User: Which surface of the target does this minibinder cover?

The target is prefoldin subunit 1 from Erythrolobus: MAGQTERGQMEQLMELQMRSMEMRQHVVKISNQVSEMEREHAVATITLGHLETLPADSVTYRPLGKCFVLEPPTKLAERMKEAAAKNEADAVTKLKLRQQFIDRLKENEKQLEELMDHFEKSSKRQAGAATP

The starting binder is: GRSVILIADFDENGNFRIMIAARDPDDPASSQAIAEAEIDLDSDNLEAPIRELEDALEEFKKNAEGVPPEEVQRVISFLNDLINPLRREANS

Backbone model:
């Protein structure tokens, strides 16, 4: 059986591997959230641009459940602007968080690589009687 | 001719809803929905929202009789402006 020190190093290796996996999952999840926010921002921005080309006397509605209710074009444009601004701000926040996970993942993987190299050299010495 | 009413907004579930209606300006009660779409931008399958928008575009073209050409083109441009970025993302 491995000694107490080797068991502690194995447990650290497994913990670093688990942390890397969890950080990778967070990066993917945040990346998907950012993509959704970017799509919503684009849709809002495109809609706002077309609302601005409508004739001054145009009639517009907004959805409410399964129905549509009368909504002045200026109010609808305001809501598109607010949606675009909110999505942009939220995406910036998400990108900062994503970068923090990426940075920590890189640091964690460097530690993992160093520990794996040390563990491999120790294993080699134990296994090889011919090692000079 | 008939004039177009464009309805577009995010609903309470985060879906983007579009309805295009036409009416006779001399008869406000003549308003009729002629095309609509409800698209989920949260999906990892972008073909579904693209198909919804393409179906709405075809439905509009089929039912746009009597609408002035500049209003027809405005709606076509709007729907294509929504479709094209989604199609580019789906292909990347």
């Amino acid at each position: 059986m491995a000694g107490q020190t080797e068991r502690g190093q194995m447990e650290q290796l497994m913990e670093l591997q688990m942390r890397s996996m969890e950080m990778r999952q967070h990066v993917v999840k945040i990346s998907n959230q950012v993509s959704e926010m970017e799509r919503e921002h684009a849709v809002a921005t495109i809609t706002l641009g077309h609302l601005e080309t409508l004739p001054a006397d145009s009639v517009t509605y907004r959805p409410l459940g399964k129905c549509f209710v009368l909504e002045p074009p200026t109010k609808l444009a305001e809501r598109m602007k607010e949606a675009a601004a909110k999505n942009e701000a939220d995406a910036v926040t998400k990108l900062k968080l994503r970068q923090q996970f990426i940075d920590r993942l890189k640091e964690n993987e460097k530690q993992l690589e160093e520990l794996m190299d040390h563990f491999e050299k120790s294993s080699k010495r134990q296994a090889g009687a011919a090692t000079p | 001719g008939r004039s177009v009413i464009l309805i577009a907004d995010f609903d309470e579930n985060g879906n983007f809803r579009i309805m295009i209606a036409a009416r006779d300006p001399d008869d406000p009660a003549s308003s009729q929905a002629i095309a609509e779409a409800e698209i989920d931008l949260d999906s990892d399958n972008l073909e579904a929202p693209i198909r919804e928008l393409e179906d709405a575009l075809e439905e509009f073209k089929k039912n746009a009789e009597g609408v002035p050409p500049e209003e027809v083109q405005r709606v076509i441009s709007f729907l294509n402006d929504l479709i094209n970025p989604l199609r580019r993302e789906a292909n990347s």

Reply: It covers a helical face running from target R39 to H50, neighbouring strands bearing V59, Y61 and F68, and a helical patch around M80. The binder's first strand lies beside target Y61, and its second helix runs along target V43, I46 and H50. All structures and outcomes here are computed, with none measured. Each mutant is compared with the baseline, the best design so far.

User: Is binding preserved in the F10L mutant?

Reply: No, it's predicted to fall sharply. Binder F10, on the first strand, rests against target E40, V43, A44 and M80. The mutant has no reliable modelled placement, perhaps because leucine fills that patch less well in this design.

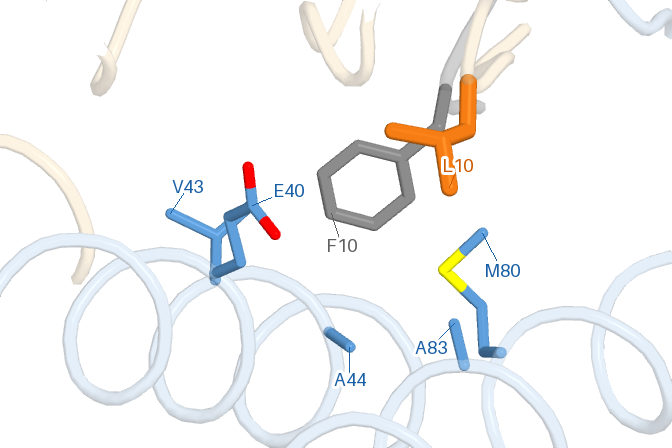
F10L overlaid on the baseline pose near target V43, A44 and M80, with the old side chain gray, the new one orange and target residues blue. Dashes in these pictures mark polar contacts in a single prediction; the description keeps to bonds found in a majority of the models.

User: What's the likely effect of R74N, S77I and F78L together?

Reply: Likely a large loss in binding, with no dependable pose. On the second helix, R74 and S77 only graze the target, while F78 lies against target I46, T47 and H50. Losing that ring is a plausible cause, but it isn't tested alone.

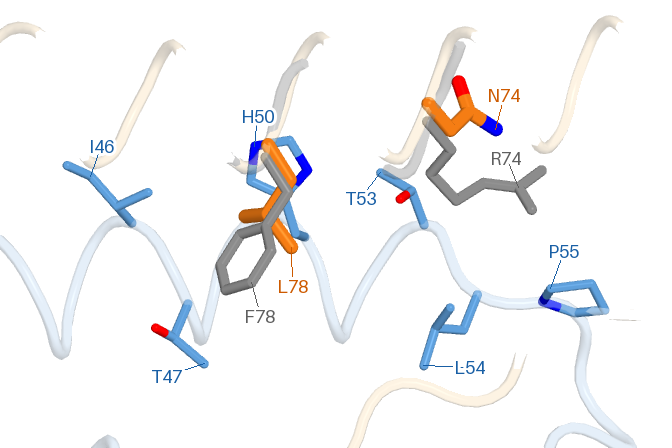
F78L and R74N overlaid on the baseline pose near target I46, T47, H50 and P55.

User: Is the L86A mutant a stronger binder than the baseline?

Reply: No, it's predicted to be far weaker, and its placement is uncertain. L86, on the second helix, only brushes target R39, so its contacts don't explain a loss this large.

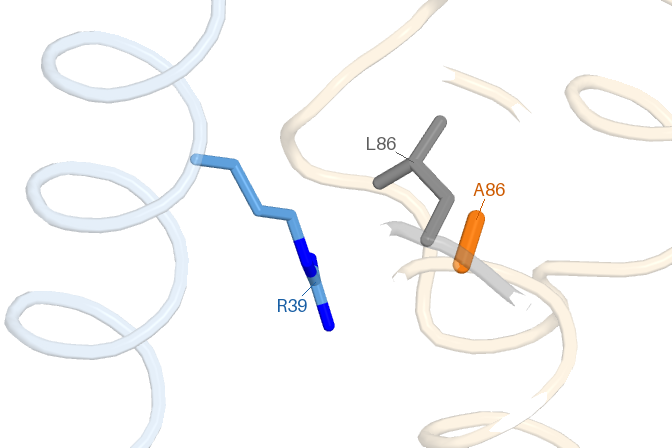
L86A beside target R39.

User: Does A8I preserve binding?

Reply: It preserves and improves predicted binding, becoming the baseline. A8, on the first strand, hardly reaches the target. I8 meets target T47, and the backbones of binder I8 and L6 now hydrogen-bond to target Y61. L6 also gains target L54, though binder D9 loses several contacts. Isoleucine suits strands and probably fills spare room, helping the binder pair with the target's strand.

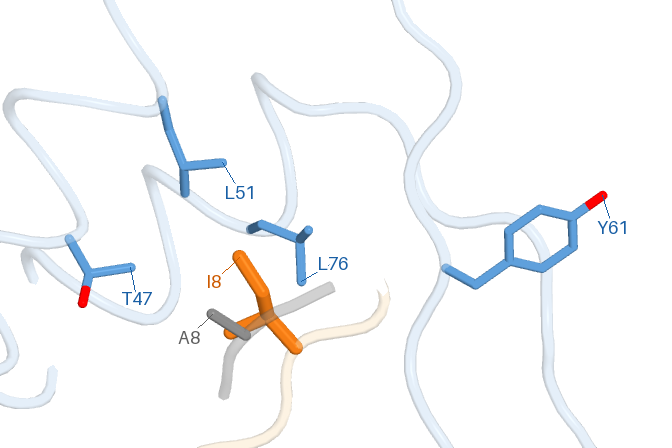
A8I among target T47, L51, Y61 and L76.

User: What should I expect from F10D, M19Q and L46K?

Reply: Likely a severe loss in binding, with no trustworthy pose. In the baseline, F10 contacts target E40, A44, M80 and A83, second-strand M19 meets target F68, and first-helix L46 meets target R39. All become polar, and the new charges could face like charges at target E40 and R39. Their effects can't be separated.

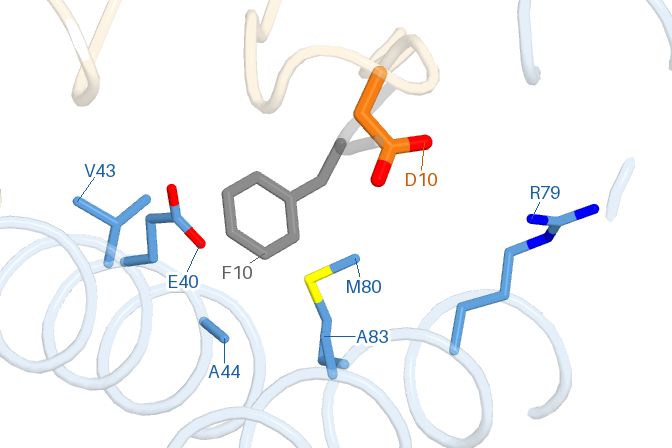
F10D overlaid on the baseline pose near target E40, A44, M80 and A83.

User: Is the mutant with D9A, F16A and R74H stronger?

Reply: No, it's predicted to be much weaker and finds no convincing placement. Binder D9 touches target P63, second-strand F16 covers target V43, and R74 meets target P55. Removing the F16 ring could leave a hydrophobic gap, though any of the three might contribute.

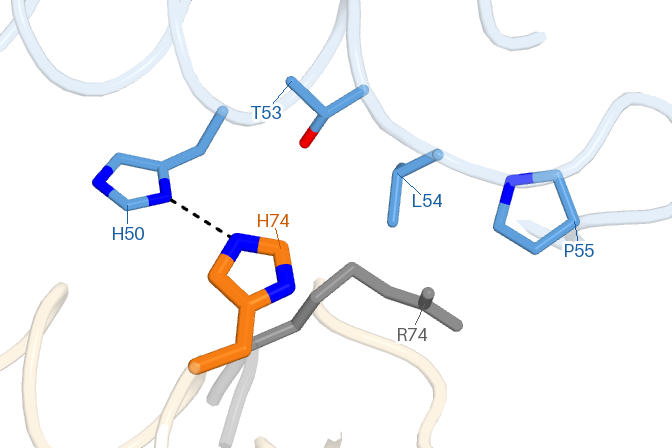
R74H near target H50, T53, L54 and P55.

User: Does binding hold up with M19E?

Reply: No, predicted binding is reduced. Methionine lies against target F68, whereas glutamate scarcely reaches it. Binder L6, I8 and F10 also lose contacts, although I8 gains target L76. The aromatic ring probably prefers a nonpolar neighbour to a carboxylate.

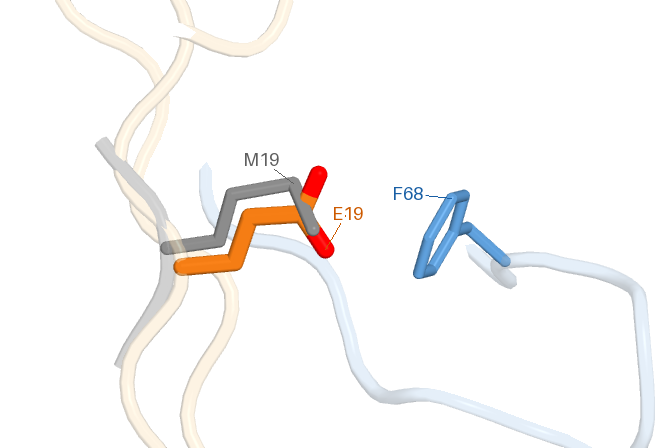
M19E beside target F68.

User: What do L6I and L41E do together?

Reply: They likely cause a large loss in binding, leaving the pose unresolved. L6 touches target L54 and pairs with the Y61 backbone. Binder L41, in a loop, lies against target R39, E40 and V43. Glutamate there could repel E40, and isoleucine branches differently at position 6, but neither is isolated.

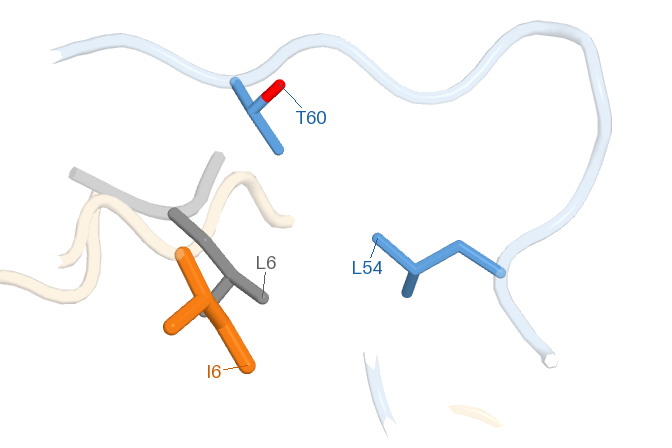
L6I overlaid on the baseline pose near target L54 and T60.

User: Does L86N make a stronger binder?

Reply: No, a weaker one in the prediction. L86 rests on target R39 in this baseline, while asparagine keeps no consistent contact. Binder E89 also loses its salt bridge to R39, and I8 shifts from target T47 toward L51 and L76. Together with L86A, this suggests that leucine's nonpolar bulk helps seat the helix.

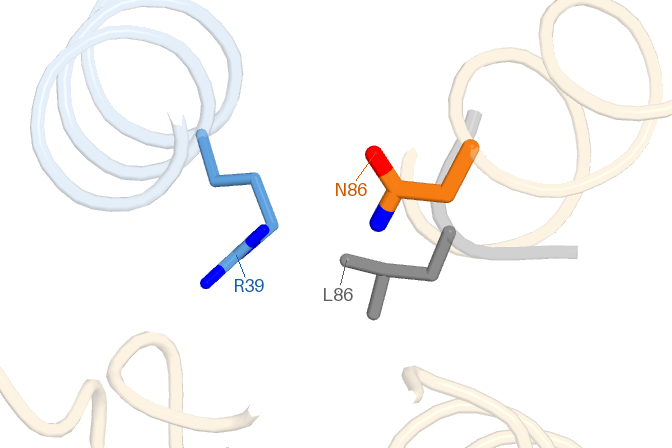
L86N beside target R39.

User: Is binding retained with D9Q, L86R and E89K?

Reply: No, it's predicted to drop steeply, with no reliable pose. D9 touches target P63, while L86 and E89 both engage target R39. Placing positive charges beside that arginine probably causes repulsion, though D9Q may also matter.

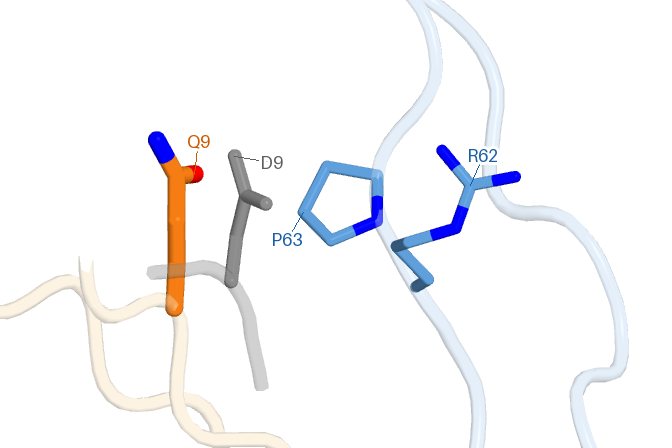
D9Q overlaid on the baseline pose near target R62 and P63.

User: What's the likely effect of E89K alone?

Reply: Likely a large loss in binding, again without a settled pose. Binder E89, near the end of the second helix, forms a salt bridge with target R39. Lysine would turn that attraction into repulsion, and this substitution alone is enough for a steep predicted drop.

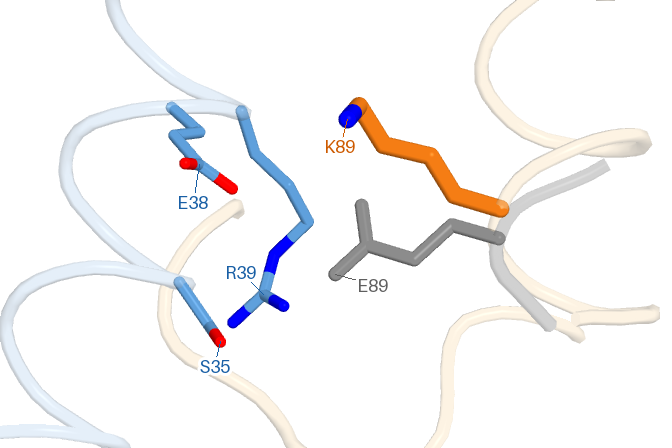
E89K near target S35, E38 and R39.

User: Is the mutant combining I5V, F10L and P85E stronger than the baseline?

Reply: Yes, it's predicted to be stronger, and all three carry forward. First-strand V5 reaches target V59 as well as Y61. L10 keeps target A44 and M80 but gives up E40 and A83. On the second helix, P85 only grazes target I46, whereas E85 lies against A42 and I46, and removing proline may steady the helix.

No single substitution can take the credit. F10L alone does badly in the starting design, so its effect appears to depend on the surrounding sequence, which now also includes I8.

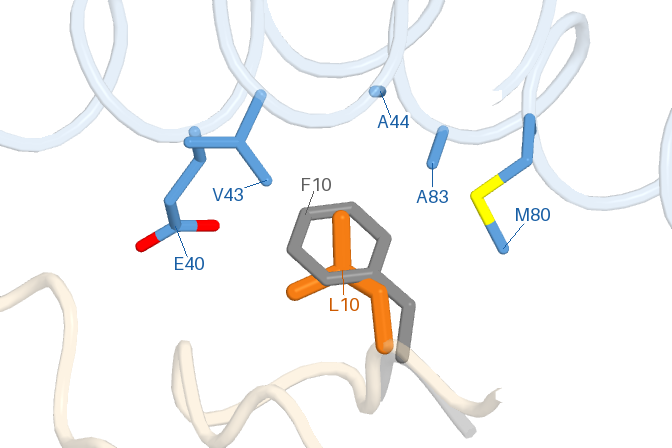
F10L among target E40, V43, A44, M80 and A83.

User: Do S43E and E89Q preserve binding?

Reply: They preserve and improve it in the prediction, giving a new baseline. Binder position 43, in a loop, only skims target R39 before and after. Q89 still rests against R39 but has no salt bridge. The contacts don't explain the gain, though they suggest that a neutral residue is acceptable at 89 in this setting.

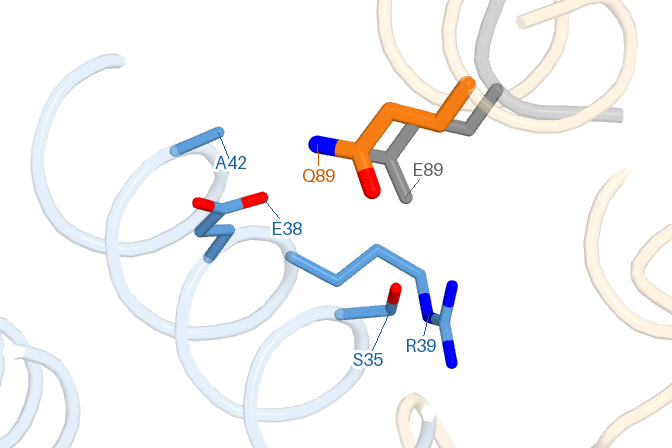
E89Q near target S35, E38, R39 and A42.

User: How are R23W, D42F and L86R likely to fare?

Reply: Likely a heavy loss in binding, with no credible placement. Second-strand R23 touches target V59, loop residue D42 sits near the like charges of target E36 and E40, and L86 meets target R39. Any relief from removing the D42 charge may be outweighed by the bulky rings or by arginine facing R39.

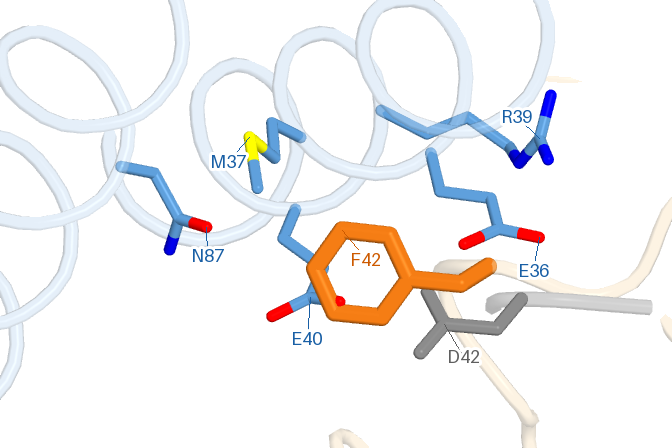
D42F overlaid on the baseline pose near target E36, R39 and E40.

User: Do L6Q, L41Y and S77Q give a stronger binder?

Reply: No, it's predicted to be weaker. Q6 keeps the backbone bonds to target V59 and Y61 but trades contact with L54 for a hydrogen bond to H50. Y41 still touches target R39, E40 and V43 but loses the backbone bond to R39, and Q77 has no lasting contact. Binder I8, L10 and M19 also lose contacts, which gains elsewhere apparently don't offset.

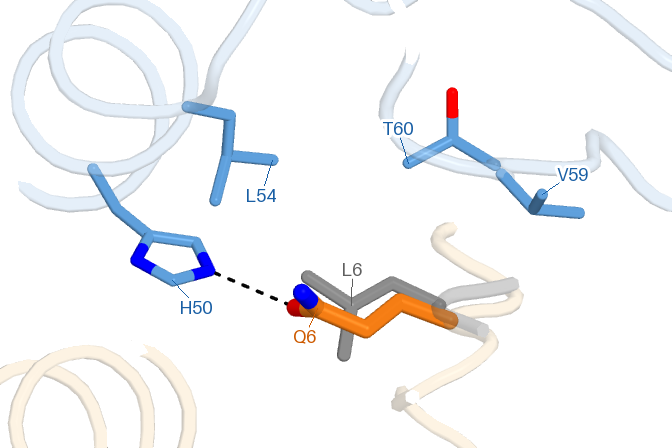
L6Q among target H50, L54, V59 and T60.

User: Is binding preserved with L6P?

Reply: No, it's predicted to decline. Proline touches target T60 instead of L54, keeping the backbone bond to Y61 but losing the one to V59. It has no backbone NH to donate, which probably weakens the strand pairing.

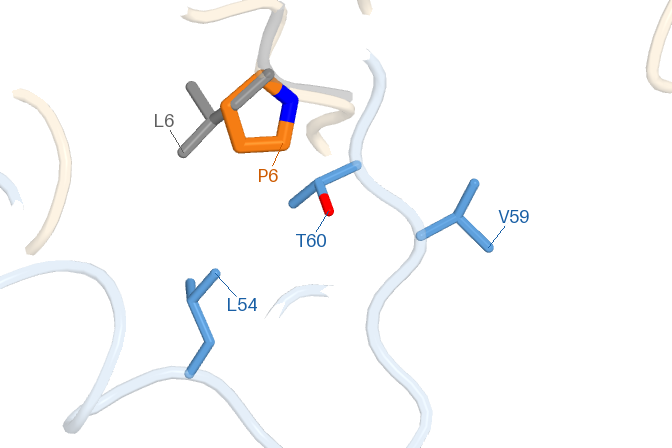
L6P near target L54, V59 and T60.

User: What's the likely effect of R74I?

Reply: Likely a loss in binding. Arginine reaches target P55, while isoleucine touches L54 instead. That exchange doesn't clearly explain the result, though a long, flexible side chain may suit this edge of the interface better.

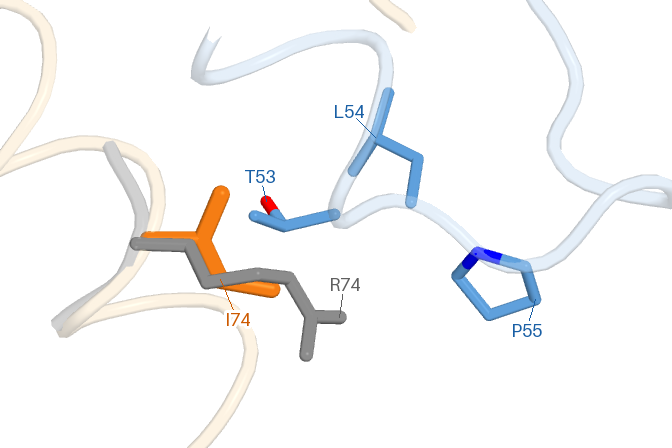
R74I near target T53, L54 and P55.

User: Is the D42E mutant stronger?

Reply: No, it's predicted to be equivalent, so D42 stays. Either residue touches target E36 and holds a negative charge near E36 and E40, so the extra length appears to change little.

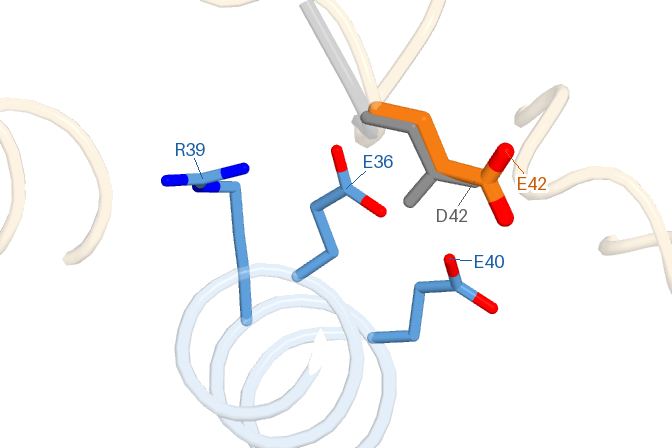
D42E near target E36, R39 and E40.

User: Does binding survive L10M with D81Y?

Reply: Predicted binding is greatly reduced, and no dependable pose emerges. L10 sits against target A44 and M80, while second-helix D81 hydrogen-bonds to target H50. Tyrosine could break that bond and crowd the site, but methionine's share is unknown.

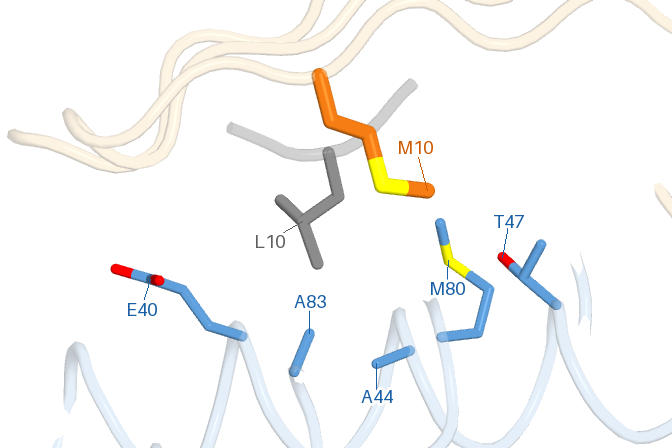
L10M overlaid on the baseline pose near target A44, T47 and M80.

User: Which design is best overall?

Reply: The one carrying I5V, A8I, F10L, S43E, P85E and E89Q. It's predicted to bind far better than the start, with a confidently modelled interface.

Its sequence is: GRSVVLIIDLDENGNFRIMIAARDPDDPASSQAIAEAEIDLDEDNLEAPIRELEDALEEFKKNAEGVPPEEVQRVISFLNDLINELRRQANS

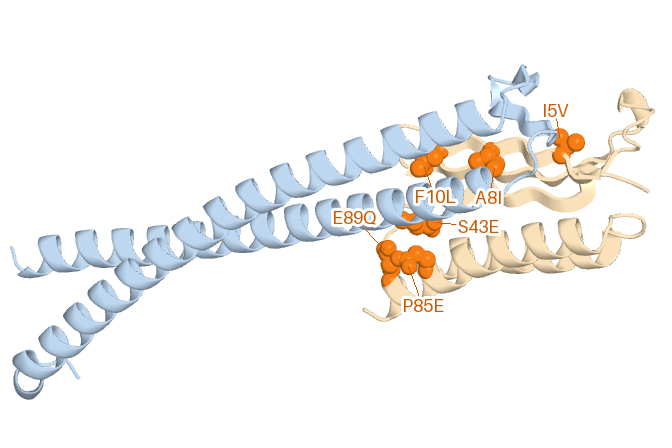
The final complex, with the target pale blue, the binder pale orange and side chains that differ from the start shown as orange spheres.

User: What does this target want from a binder?

Reply: The predictions favor a first strand that pairs with the backbone of target V59 and Y61 and carries nonpolar side chains: binder V5, L6 against target L54, I8 against T47, and L10 against A44 and M80. They also favor a nonpolar residue such as M19 against target F68.

Along the target helix, the best model places hydrophobic binder residues F16, L41, F78 and L82 over V43, I46 and T47, with binder D81 bonding to H50 and E85 beside A42 and I46. None of these positions is tested alone, so their individual importance is less certain. Single substitutions do support leucine at binder 86, against target R39, and arginine at 74, against target P55. Position 89 accepts glutamate or glutamine, and 42 accepts either acid.

The predictions argue against positive charge facing target R39, proline in the pairing strand, a carboxylate beside target F68, and small or polar replacements for binder L86.